# An antibody Fv against an HPt domain-containing protein

The target was an HPt domain-containing protein from Alphaproteobacteria.

Target sequence: MGGPASRMLTPEAYRKANAALEEVIPPIDDEVRRLLQELQDALQAKQAGGRDVMWNNAHEIRGLAGTVRKVTLGQAANLICHYLNDTAADFIPDQGVMQTIVVVAHQALREDADTDPMIKVLVQDGARAVLAQRHREGRD

Starting Fv, VH and VL: VH: QVKLVQSGAEVKKPGASVKVSCKASGYTSTSSIVAWVRQAPGQGLEWIGEILTNHGVTNYAQKFQGRATMTADTSTSTVYMELSSLRSEDTAVYYCARSVNLLIGPSVWGQGTTVTVSS VL: DIQMTQSPSSLSASVGDRVTITCQASQDLNLYLNWYQQKPGKAPKLLIYYTNKLQSGVPSRFSGSGSGTDYTFTISSLQPEDIATYYCQQTYKSSKTFGGGTKVEIK

Computed backbone of the complex, before any changes:
């Protein structure tokens, strides 16, 4: 009786998987908030090495967003990565564009963010702002 | 400085509608979030909803869904809130409040509009 | 909607006293909580956003703290001009509910 039963989740195994997921979502949200705060601090400091902090933290947030299935958070993090792609290590990003996306990333941590039409529009605005800013900076 | 000026006091009968305006002055065309908050006599603050002015996208509290309608006219920098099927418990001061992003929340408030619903 | 329970509903304190107001939410707010001051006959004024960030121009005697469901607003040394009603507001969900308010008076 091994094959079919071993490939199907019993009701008890299903409950265990759901409980395990619920245990990791709060620590992941805490980690995303920490990464966002470090990113904001680097943005405000305007120092060499800040670009790498911002990119690495956004990249890590993008991965964590996939784990907790927060689509809008992944989109905001991806926009930060896209804005910073093809830049020098000492690049100082536009404060307004970056802050716009960081605010969206914070809002994407909200419980109902992926179904909030206001957040969806703000992500679209962020994408347009990144495209326009890359163009002004000679990268598109 | 940004300033919000609201329309004047209204007296309405039960079952009527009221439309309150909120005009912004002293700023250039930056998109903003305008919230509407009411306060019944002697009571606390109650959030009604909010609108993203350049897009017209809205969120409403469940209690007001279907009764409240918010619109924005960017050419006049004016936001409107209409409340229908008025009842005596809708008697309140209605405030508009503006924020530049969702993280900070409303930092500029209108003077309030008194709406009185009485038979 | 998230229910917000604010305590106490009123308090009296002397000038110079430390004043503490609490706000409890029906679920975790992830730090998305604001504090407002409202003086009689006036519109509310934003004091603190995102749990502990002071709005520009707000005196440093005002502070906020907390996490999860439990948040605290503190006036480190009460001044006569601080007589007002104070409100918390959650901004975690799109329906941004307020607490019931705390009226602060001078003894």
């Amino acid at each position: 009786m091994g094959g079919p039963a071993s490939r199907m989740l019993t009701p008890e195994a299903y409950r265990k998987a759901n409980a395990a997921l619920e245990e990791v979502i709060p620590p992941i949200d805490d980690e995303v908030r920490r990464l966002l705060q470090e990113l904001q601090d680097a943005l405000q400091a305007k120092q060499a090495g800040g670009r790498d902090v911002m990119w690495n933290n956004a990249h890590e947030i993008r991965g964590l967003a996939g784990t907790v299935r927060k689509v809008t958070l992944g989109q905001a993090a991806n926009l930060i990565c896209h804005y910073l792609n093809d830049t020098a290590a000492d690049f100082i990003p536009d404060q307004g564009v970056m802050q716009t996306i960081v605010v969206v990333a914070h809002q994407a941590l909200r419980e109902d963010a992926d179904t909030d039409p206001m957040i969806k529009v703000l992500v679209q605005d962020g994408a347009r702002a990144v495209l326009a800013q890359r163009h002004r900076e000679g990268r598109d | 400085q940004v300033k919000l000026v609201q329309s004047g006091a209204e007296v309405k009968k039960p079952g009527a509608s009221v439309k309150v305006s909120c005009k912004a002055s002293g700023y250039t065309s930056t998109s903003s979030i305008v919230a509407w908050v009411r306060q019944a006599p002697g009571q606390g603050l109650e959030w009604i909803g909010e609108i993203l002015t350049n897009h017209g996208v809205t969120n409403y509290a469940q209690k007001f869904q279907g009764r409240a309608t918010m619109t924005a006219d960017t050419s006049t920098s004016t936001v409107y809130m209409e409340l229908s099927s008025l009842r005596s418990e809708d008697t309140a001061v209605y405030y508009c409040a503006r924020s530049v992003n969702l993280l900070i929340g409303p930092s500029v408030w209108g003077q309030g509009t008194t709406v009185t619903v009485s038979s | 909607d998230i229910q917000m329970t604010q305590s106490p509903s009123s308090l009296s304190a002397s000038v110079g006293d430390r004043v503490t107001i609490t706000c409890q939410a029906s679920q975790d707010l992830n730090l998305y909580l604001n504090w407002y001051q409202q003086k009689p006959g006036k519109a509310p004024k934003l004091l603190i956003y995102y749990t502990n960030k002071l709005q520009s121009g707000v005196p440093s005697r005002f502070s906020g703290s907390g996490s999860g469901t439990d948040y605290t607003f503190t006036i480190s040394s009460l001044q006569p001009e601080d007589i007002a009603t104070y409100y918390c507001q959650q901004t975690y969900k799109s329906s941004k509910t307020f607490g019931g308010g705390t009226k602060v008076e001078i003894k």

All structures and effects described here were inferred from computational predictions, and none was measured.

## CDR-L1 and CDR-H2

The first step changed VL leucine 31 to asparagine (numbering is sequential along each chain). The leucine had rested against target Arg33. The change was predicted to be harmless, though no help, and was not kept. Asparagine only grazed Arg33, suggesting that this hydrophobic contact contributed little.

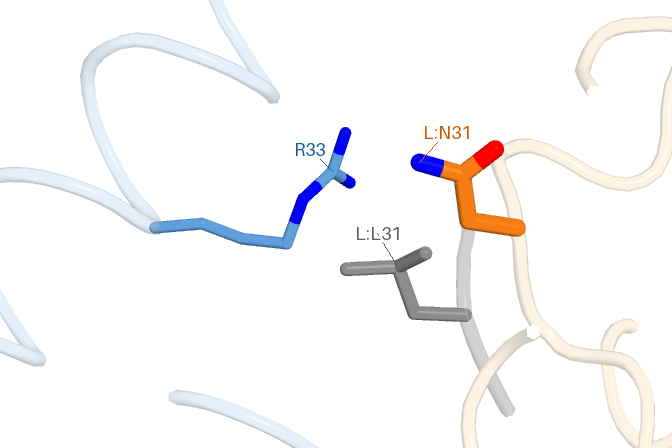
VL leucine 31 (gray) to asparagine (orange), with target Arg33 (blue). Here and below, any dashes link polar atoms that lie close in one sampled model; the description keeps to bonds found in a majority of the models.

VH valine 57, which lay against target Pro117 and Met118, was changed to tyrosine. Computed binding went down sharply, and the variant could not be placed reliably on the target. A large aromatic ring may not have fitted where the compact valine sat.

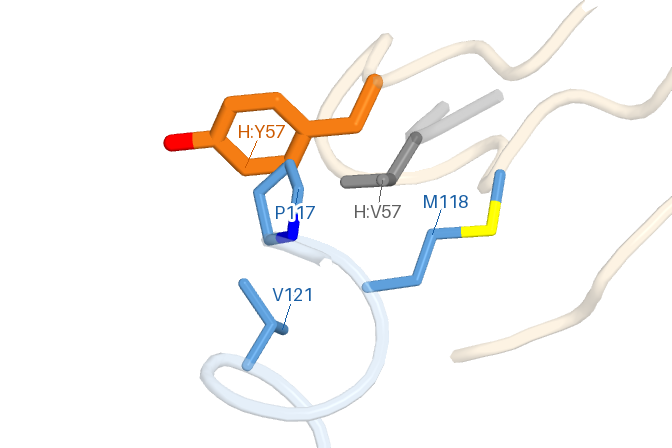
VH valine 57 to tyrosine, with target Pro117, Met118 and Val121.

The next step paired VH leucine 52 to phenylalanine with VH histidine 55 to leucine. Leu52 had nestled against target Met118, Val121 and Leu122, while His55 touched Val121 and hydrogen-bonded to target Asp125. The pair ranked far worse and gave no dependable binding geometry. Crowding by the ring or loss of the hydrogen bond could have been responsible.

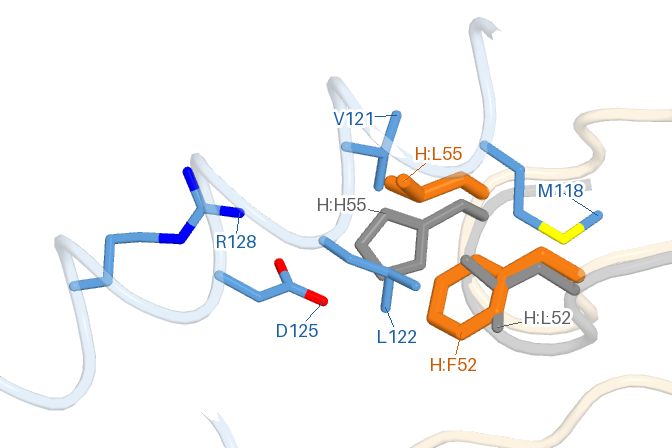
VH leucine 52 to phenylalanine and histidine 55 to leucine, overlaid on the parent pose, with target Met118, Val121, Leu122, Asp125 and Arg128.

VH asparagine 59, a hydrogen-bond partner of target Asp116, was changed to glutamate. The modelled interface deteriorated. The new carboxylate lay near that of Asp116 and probably repelled it, and hydrogen bonds from VL to target Glu111 and Asp112 also disappeared. The starting design remained the parent sequence.

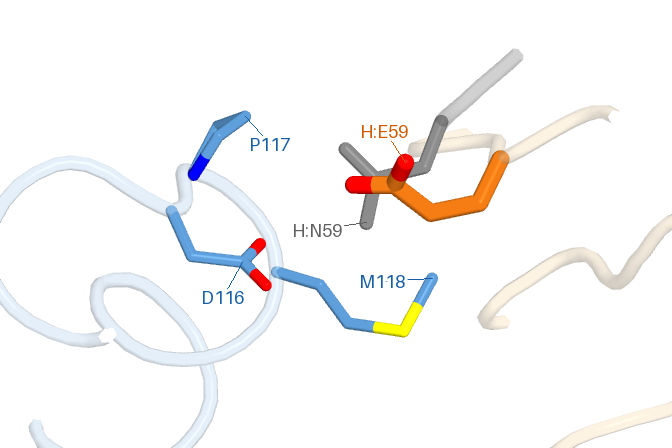
VH asparagine 59 to glutamate, with target Asp116, Pro117 and Met118.

## Around target His106

VH serine 107 to threonine was then combined with VL tyrosine 32 to leucine. The serine had no consistent target contact; the tyrosine had hydrogen-bonded to the backbone of target His106 and leaned on target Leu109. Computed binding went up, and this became the parent sequence. Leu32 lay against target Arg110, while VL Asn30 gained a hydrogen bond to the target's Leu109 backbone and VL Tyr50 one to His106. The smaller leucine may have let its neighbours settle closer, but although Thr107 also made no lasting contact, its share could not be excluded.

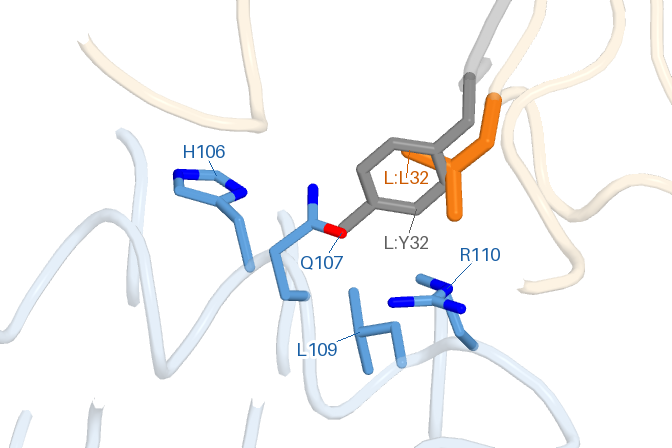
VL tyrosine 32 to leucine, with target His106, Gln107, Leu109 and Arg110.

The following step changed VH histidine 55 to lysine and VL asparagine 30 to serine. His55 had engaged target Val121 and Asp125, and Asn30 had hydrogen-bonded to target Asp29, Arg33 and the Leu109 backbone. The combination was predicted to be very harmful. Lys55 still touched Val121 but lost the Asp125 bond and brought positive charge near target Arg128; Ser30 bonded only to Arg33. Either change might have explained the loss.

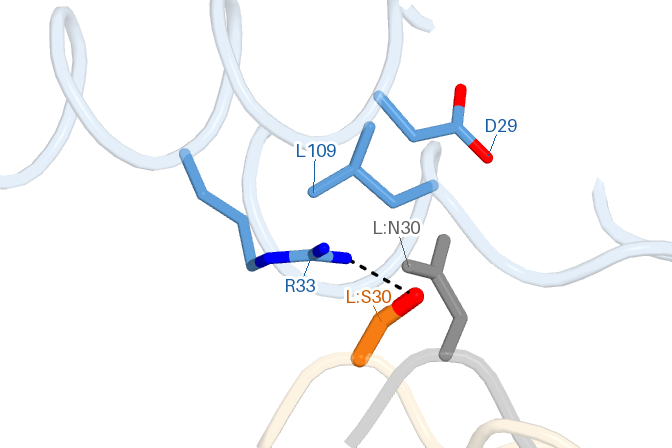
VL asparagine 30 to serine, with target Asp29, Arg33 and Leu109.

VL asparagine 30 to serine was next made alone, replacing the same partner of target Asp29, Arg33 and Leu109. It ranked better and entered the parent sequence. The Fv shifted, and Ser30 touched and hydrogen-bonded to both Arg33 and target His106, while VH Asn59 lost its bond to target Asp116. The shorter polar side chain apparently suited this new position. The result also implicated the lysine in the preceding step's loss.

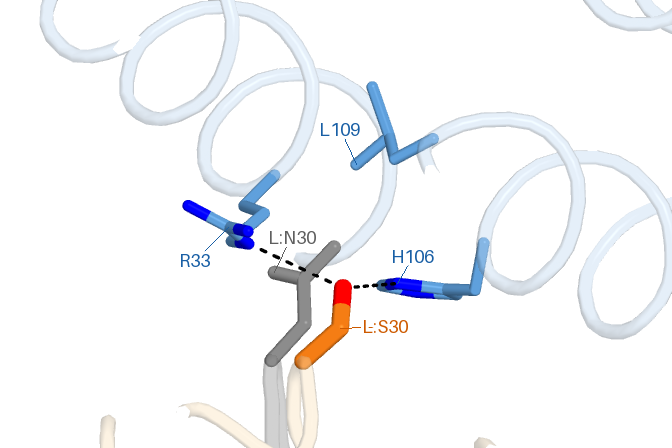
VL asparagine 30 to serine, with the earlier binder overlaid on the new pose beside target Arg33, His106 and Leu109.

## CDR-L3 beside target Arg110

VL lysine 93, which only brushed target Arg110, was changed to serine. The modelled interface improved, and the serine joined the parent sequence. It too scarcely reached Arg110, and VH Val57 regained contact with target Pro117 as other contacts faded. Removing a positive charge near the arginine may have helped, but the contacts offered no clear explanation.

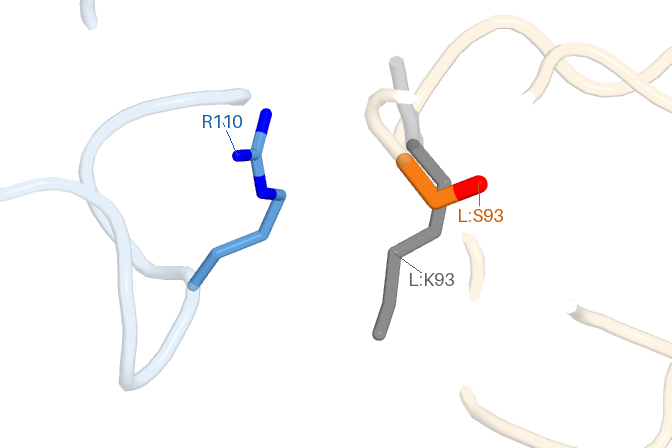
VL lysine 93 to serine, with target Arg110.

The adjacent VL serine 94, in marginal contact with target Arg110 and Asp116, was changed to glutamate. Computed binding fell steeply. Glu94 formed a salt bridge with Arg110 but also sat near target Asp112 and Asp116, whose repulsion probably outweighed that attraction.

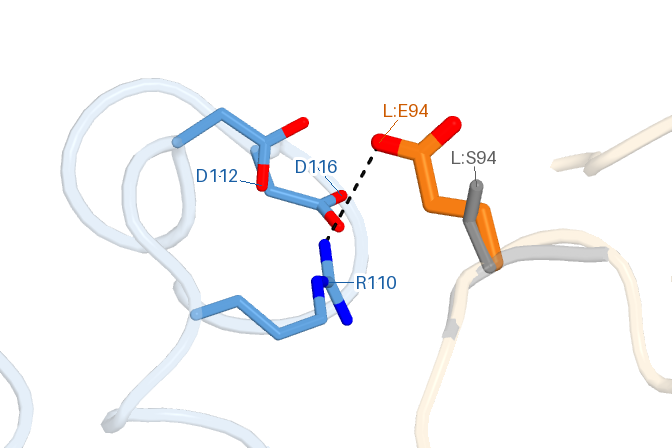
VL serine 94 to glutamate, with target Arg110, Asp112 and Asp116.

## CDR-L1 and its neighbouring loops

VL serine 30, hydrogen-bonded to target Arg33 and His106, was changed to alanine. The variant ranked much worse. Alanine merely rested on Arg33, and VL Tyr92 lost contacts with target His106, Gln107 and Arg110. Small size was evidently insufficient; the hydroxyl seemed to help hold the light chain in place.

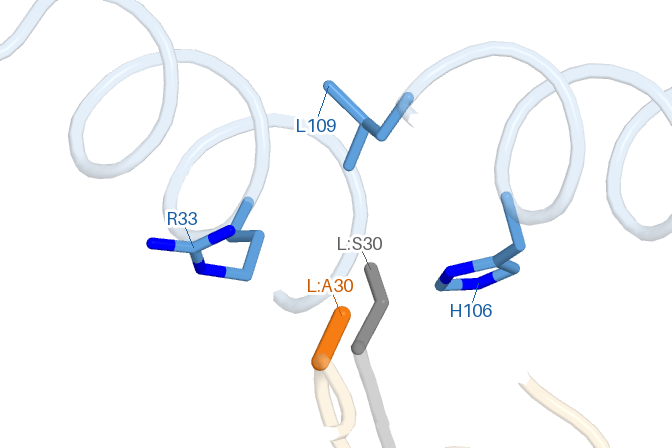
VL serine 30 to alanine, with target Arg33, His106 and Leu109.

Another step joined VH leucine 102 to asparagine with VL serine 30 to asparagine. Leu102 had sat against target Val103 and Leu122, and Ser30 against target Arg33 and His106. The modelled interface deteriorated badly. Asn30 still bonded to both partners, whereas Asn102 traded Val103 for a hydrogen bond to target Gln107, and VH His55 lost target Asp125. An amide on a hydrophobic patch was a plausible cost, but asparagine at VL 30 had already ranked below serine, so both may have contributed.

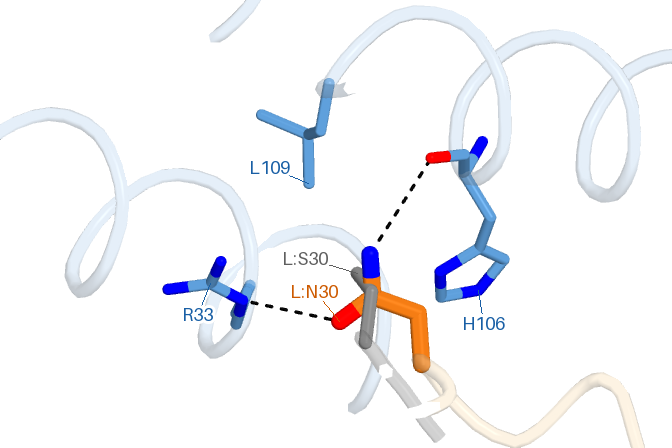
VL serine 30 to asparagine, with target Arg33, His106 and Leu109.

VL serine 30 to asparagine was also paired with VL leucine 32 to tyrosine, restoring the starting residues. Ser30 had bridged target Arg33 and His106, and Leu32 now lay on target Val103 and His106. Computed binding dropped greatly. The Fv moved, Asn30 returned to target Asp29, Arg33 and Leu109, and Tyr32 to the His106 backbone. VL Asp28 lost its salt bridge with Arg33. Together, the larger residues appeared to favor a poorer arrangement resembling the original.

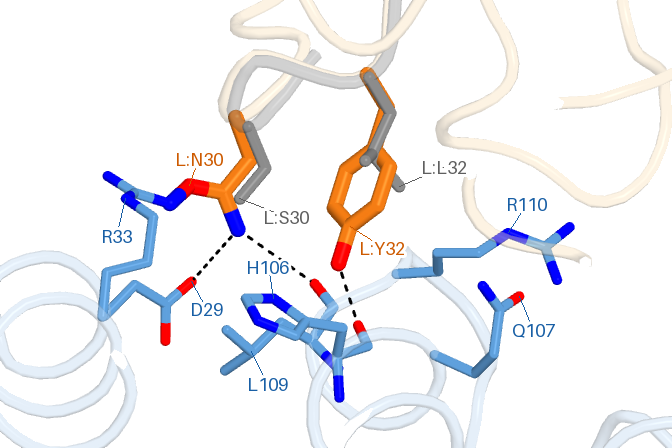
VL serine 30 to asparagine and leucine 32 to tyrosine, with the parent overlaid on the new pose beside target Asp29, Arg33, His106, Leu109 and Arg110.

VL leucine 32 to threonine then replaced the side chain covering target Val103 and His106. This was predicted to be strongly harmful. Threonine hardly reached His106 or target Gln107, and VL Ser30 lost a hydrogen bond to His106. It was probably too short and polar to fill the space.

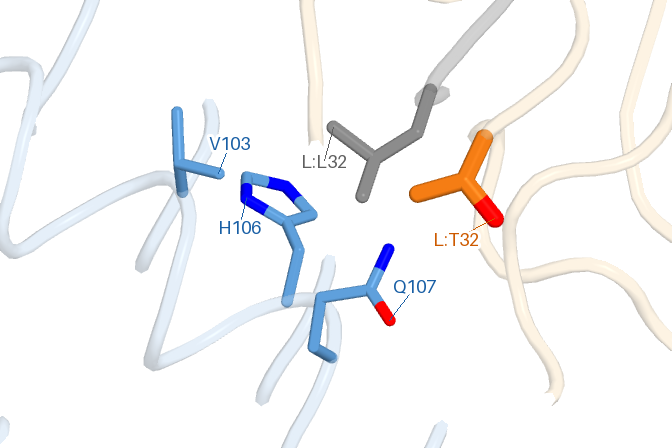
VL leucine 32 to threonine, with target Val103, His106 and Gln107.

VL leucine 32 to tyrosine was combined with VL serine 93 to lysine. The leucine had contacted target Val103 and His106, while the serine skimmed target Arg110. The pair ranked far worse. In a shifted pose, Tyr32 bonded to the His106 backbone but missed Val103, Lys93 stayed peripheral, and VL Asp28 lost its salt bridge with target Arg33. Lysine had already ranked below serine, so the tyrosine's share was uncertain.

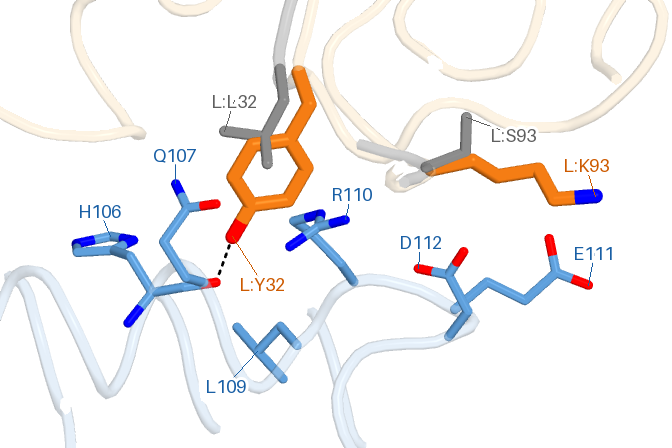
VL leucine 32 to tyrosine and serine 93 to lysine, with the parent overlaid on the new pose beside target His106, Gln107, Arg110, Glu111 and Asp112.

In CDR-L2, VL tyrosine 50 was changed to threonine. Its ring had spanned target Gln40, Val102 and His106, with a hydrogen bond to the histidine. Computed binding went far down. Threonine only grazed Gln40 and target Val103, presumably lacking the reach and surface of the ring.

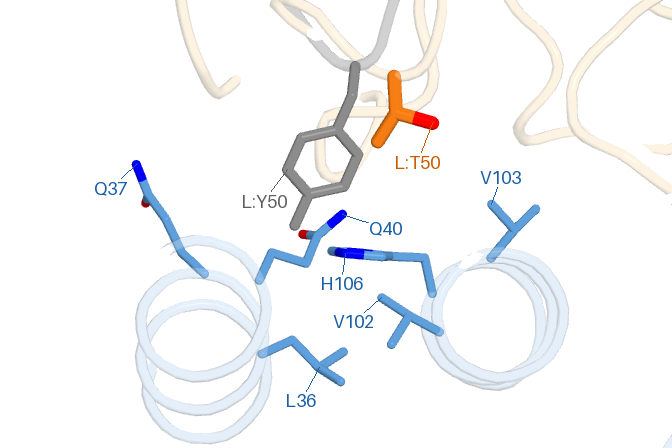
VL tyrosine 50 to threonine, with target Gln40, Val102, Val103 and His106.

VL leucine 31, which by now rested on target Gln37, was changed to glycine. The modelled interface deteriorated severely. Glycine made no lasting contact, the Fv shifted, and VL Ser30 lost its backbone bond to target His106. Since asparagine had been tolerated in the starting pose, either the side chain mattered more in the later pose or glycine made the loop too flexible.

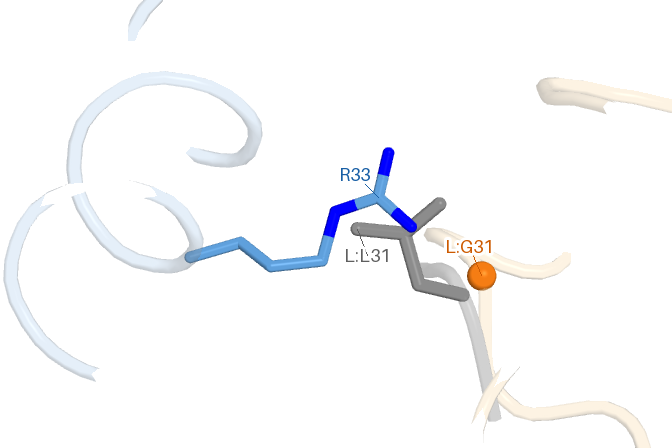
VL leucine 31 to glycine, with the parent overlaid on the new pose beside target Arg33.

## The interface as a whole

The best design carried VH serine 107 to threonine with VL asparagine 30 to serine, tyrosine 32 to leucine and lysine 93 to serine. It ranked far better than the start, with a confidently predicted interface.

Final Fv: VH: QVKLVQSGAEVKKPGASVKVSCKASGYTSTSSIVAWVRQAPGQGLEWIGEILTNHGVTNYAQKFQGRATMTADTSTSTVYMELSSLRSEDTAVYYCARSVNLLIGPTVWGQGTTVTVSS VL: DIQMTQSPSSLSASVGDRVTITCQASQDLSLLLNWYQQKPGKAPKLLIYYTNKLQSGVPSRFSGSGSGTDYTFTISSLQPEDIATYYCQQTYSSSKTFGGGTKVEIK

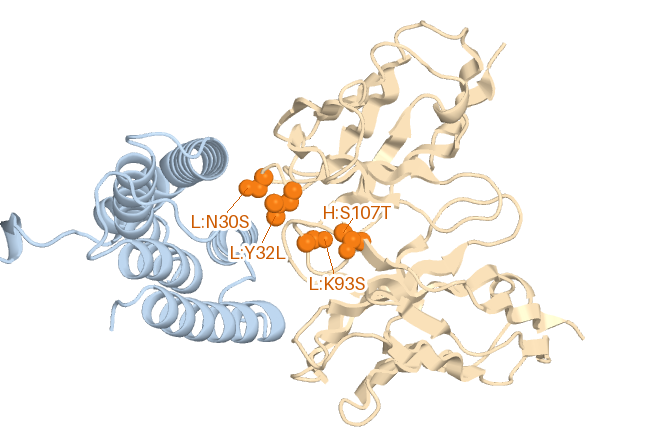
The final complex, with the target pale blue, the binder pale orange and the changed side chains as orange spheres.

The predictions favored a close fit around target His106: a small hydroxyl side chain at VL 30 that also reached target Arg33, leucine at VL 32 against target Val103, and tyrosine at VL 50. VL Asp28 paired with Arg33, and VL Tyr92 lay along target His106, Gln107 and Arg110, though neither was varied. Serine was preferred to lysine at VL 93.

On the target's hydrophobic patch of Val103, Pro117, Met118, Val121 and Leu122, the favored design retained aliphatic residues at VH 52, 57 and 102, with VH His55 bonding to target Asp125. Of these positions, only 57 was changed alone.

The predictions disfavored added bulk in CDR-H2, glutamate at VH 59 or VL 94 near target Asp116, and probably lysine at VH 55 near target Arg128. They also argued against alanine at VL 30, glycine at VL 31 and threonine at VL 32 or 50, all of which gave up contact with the target's helices.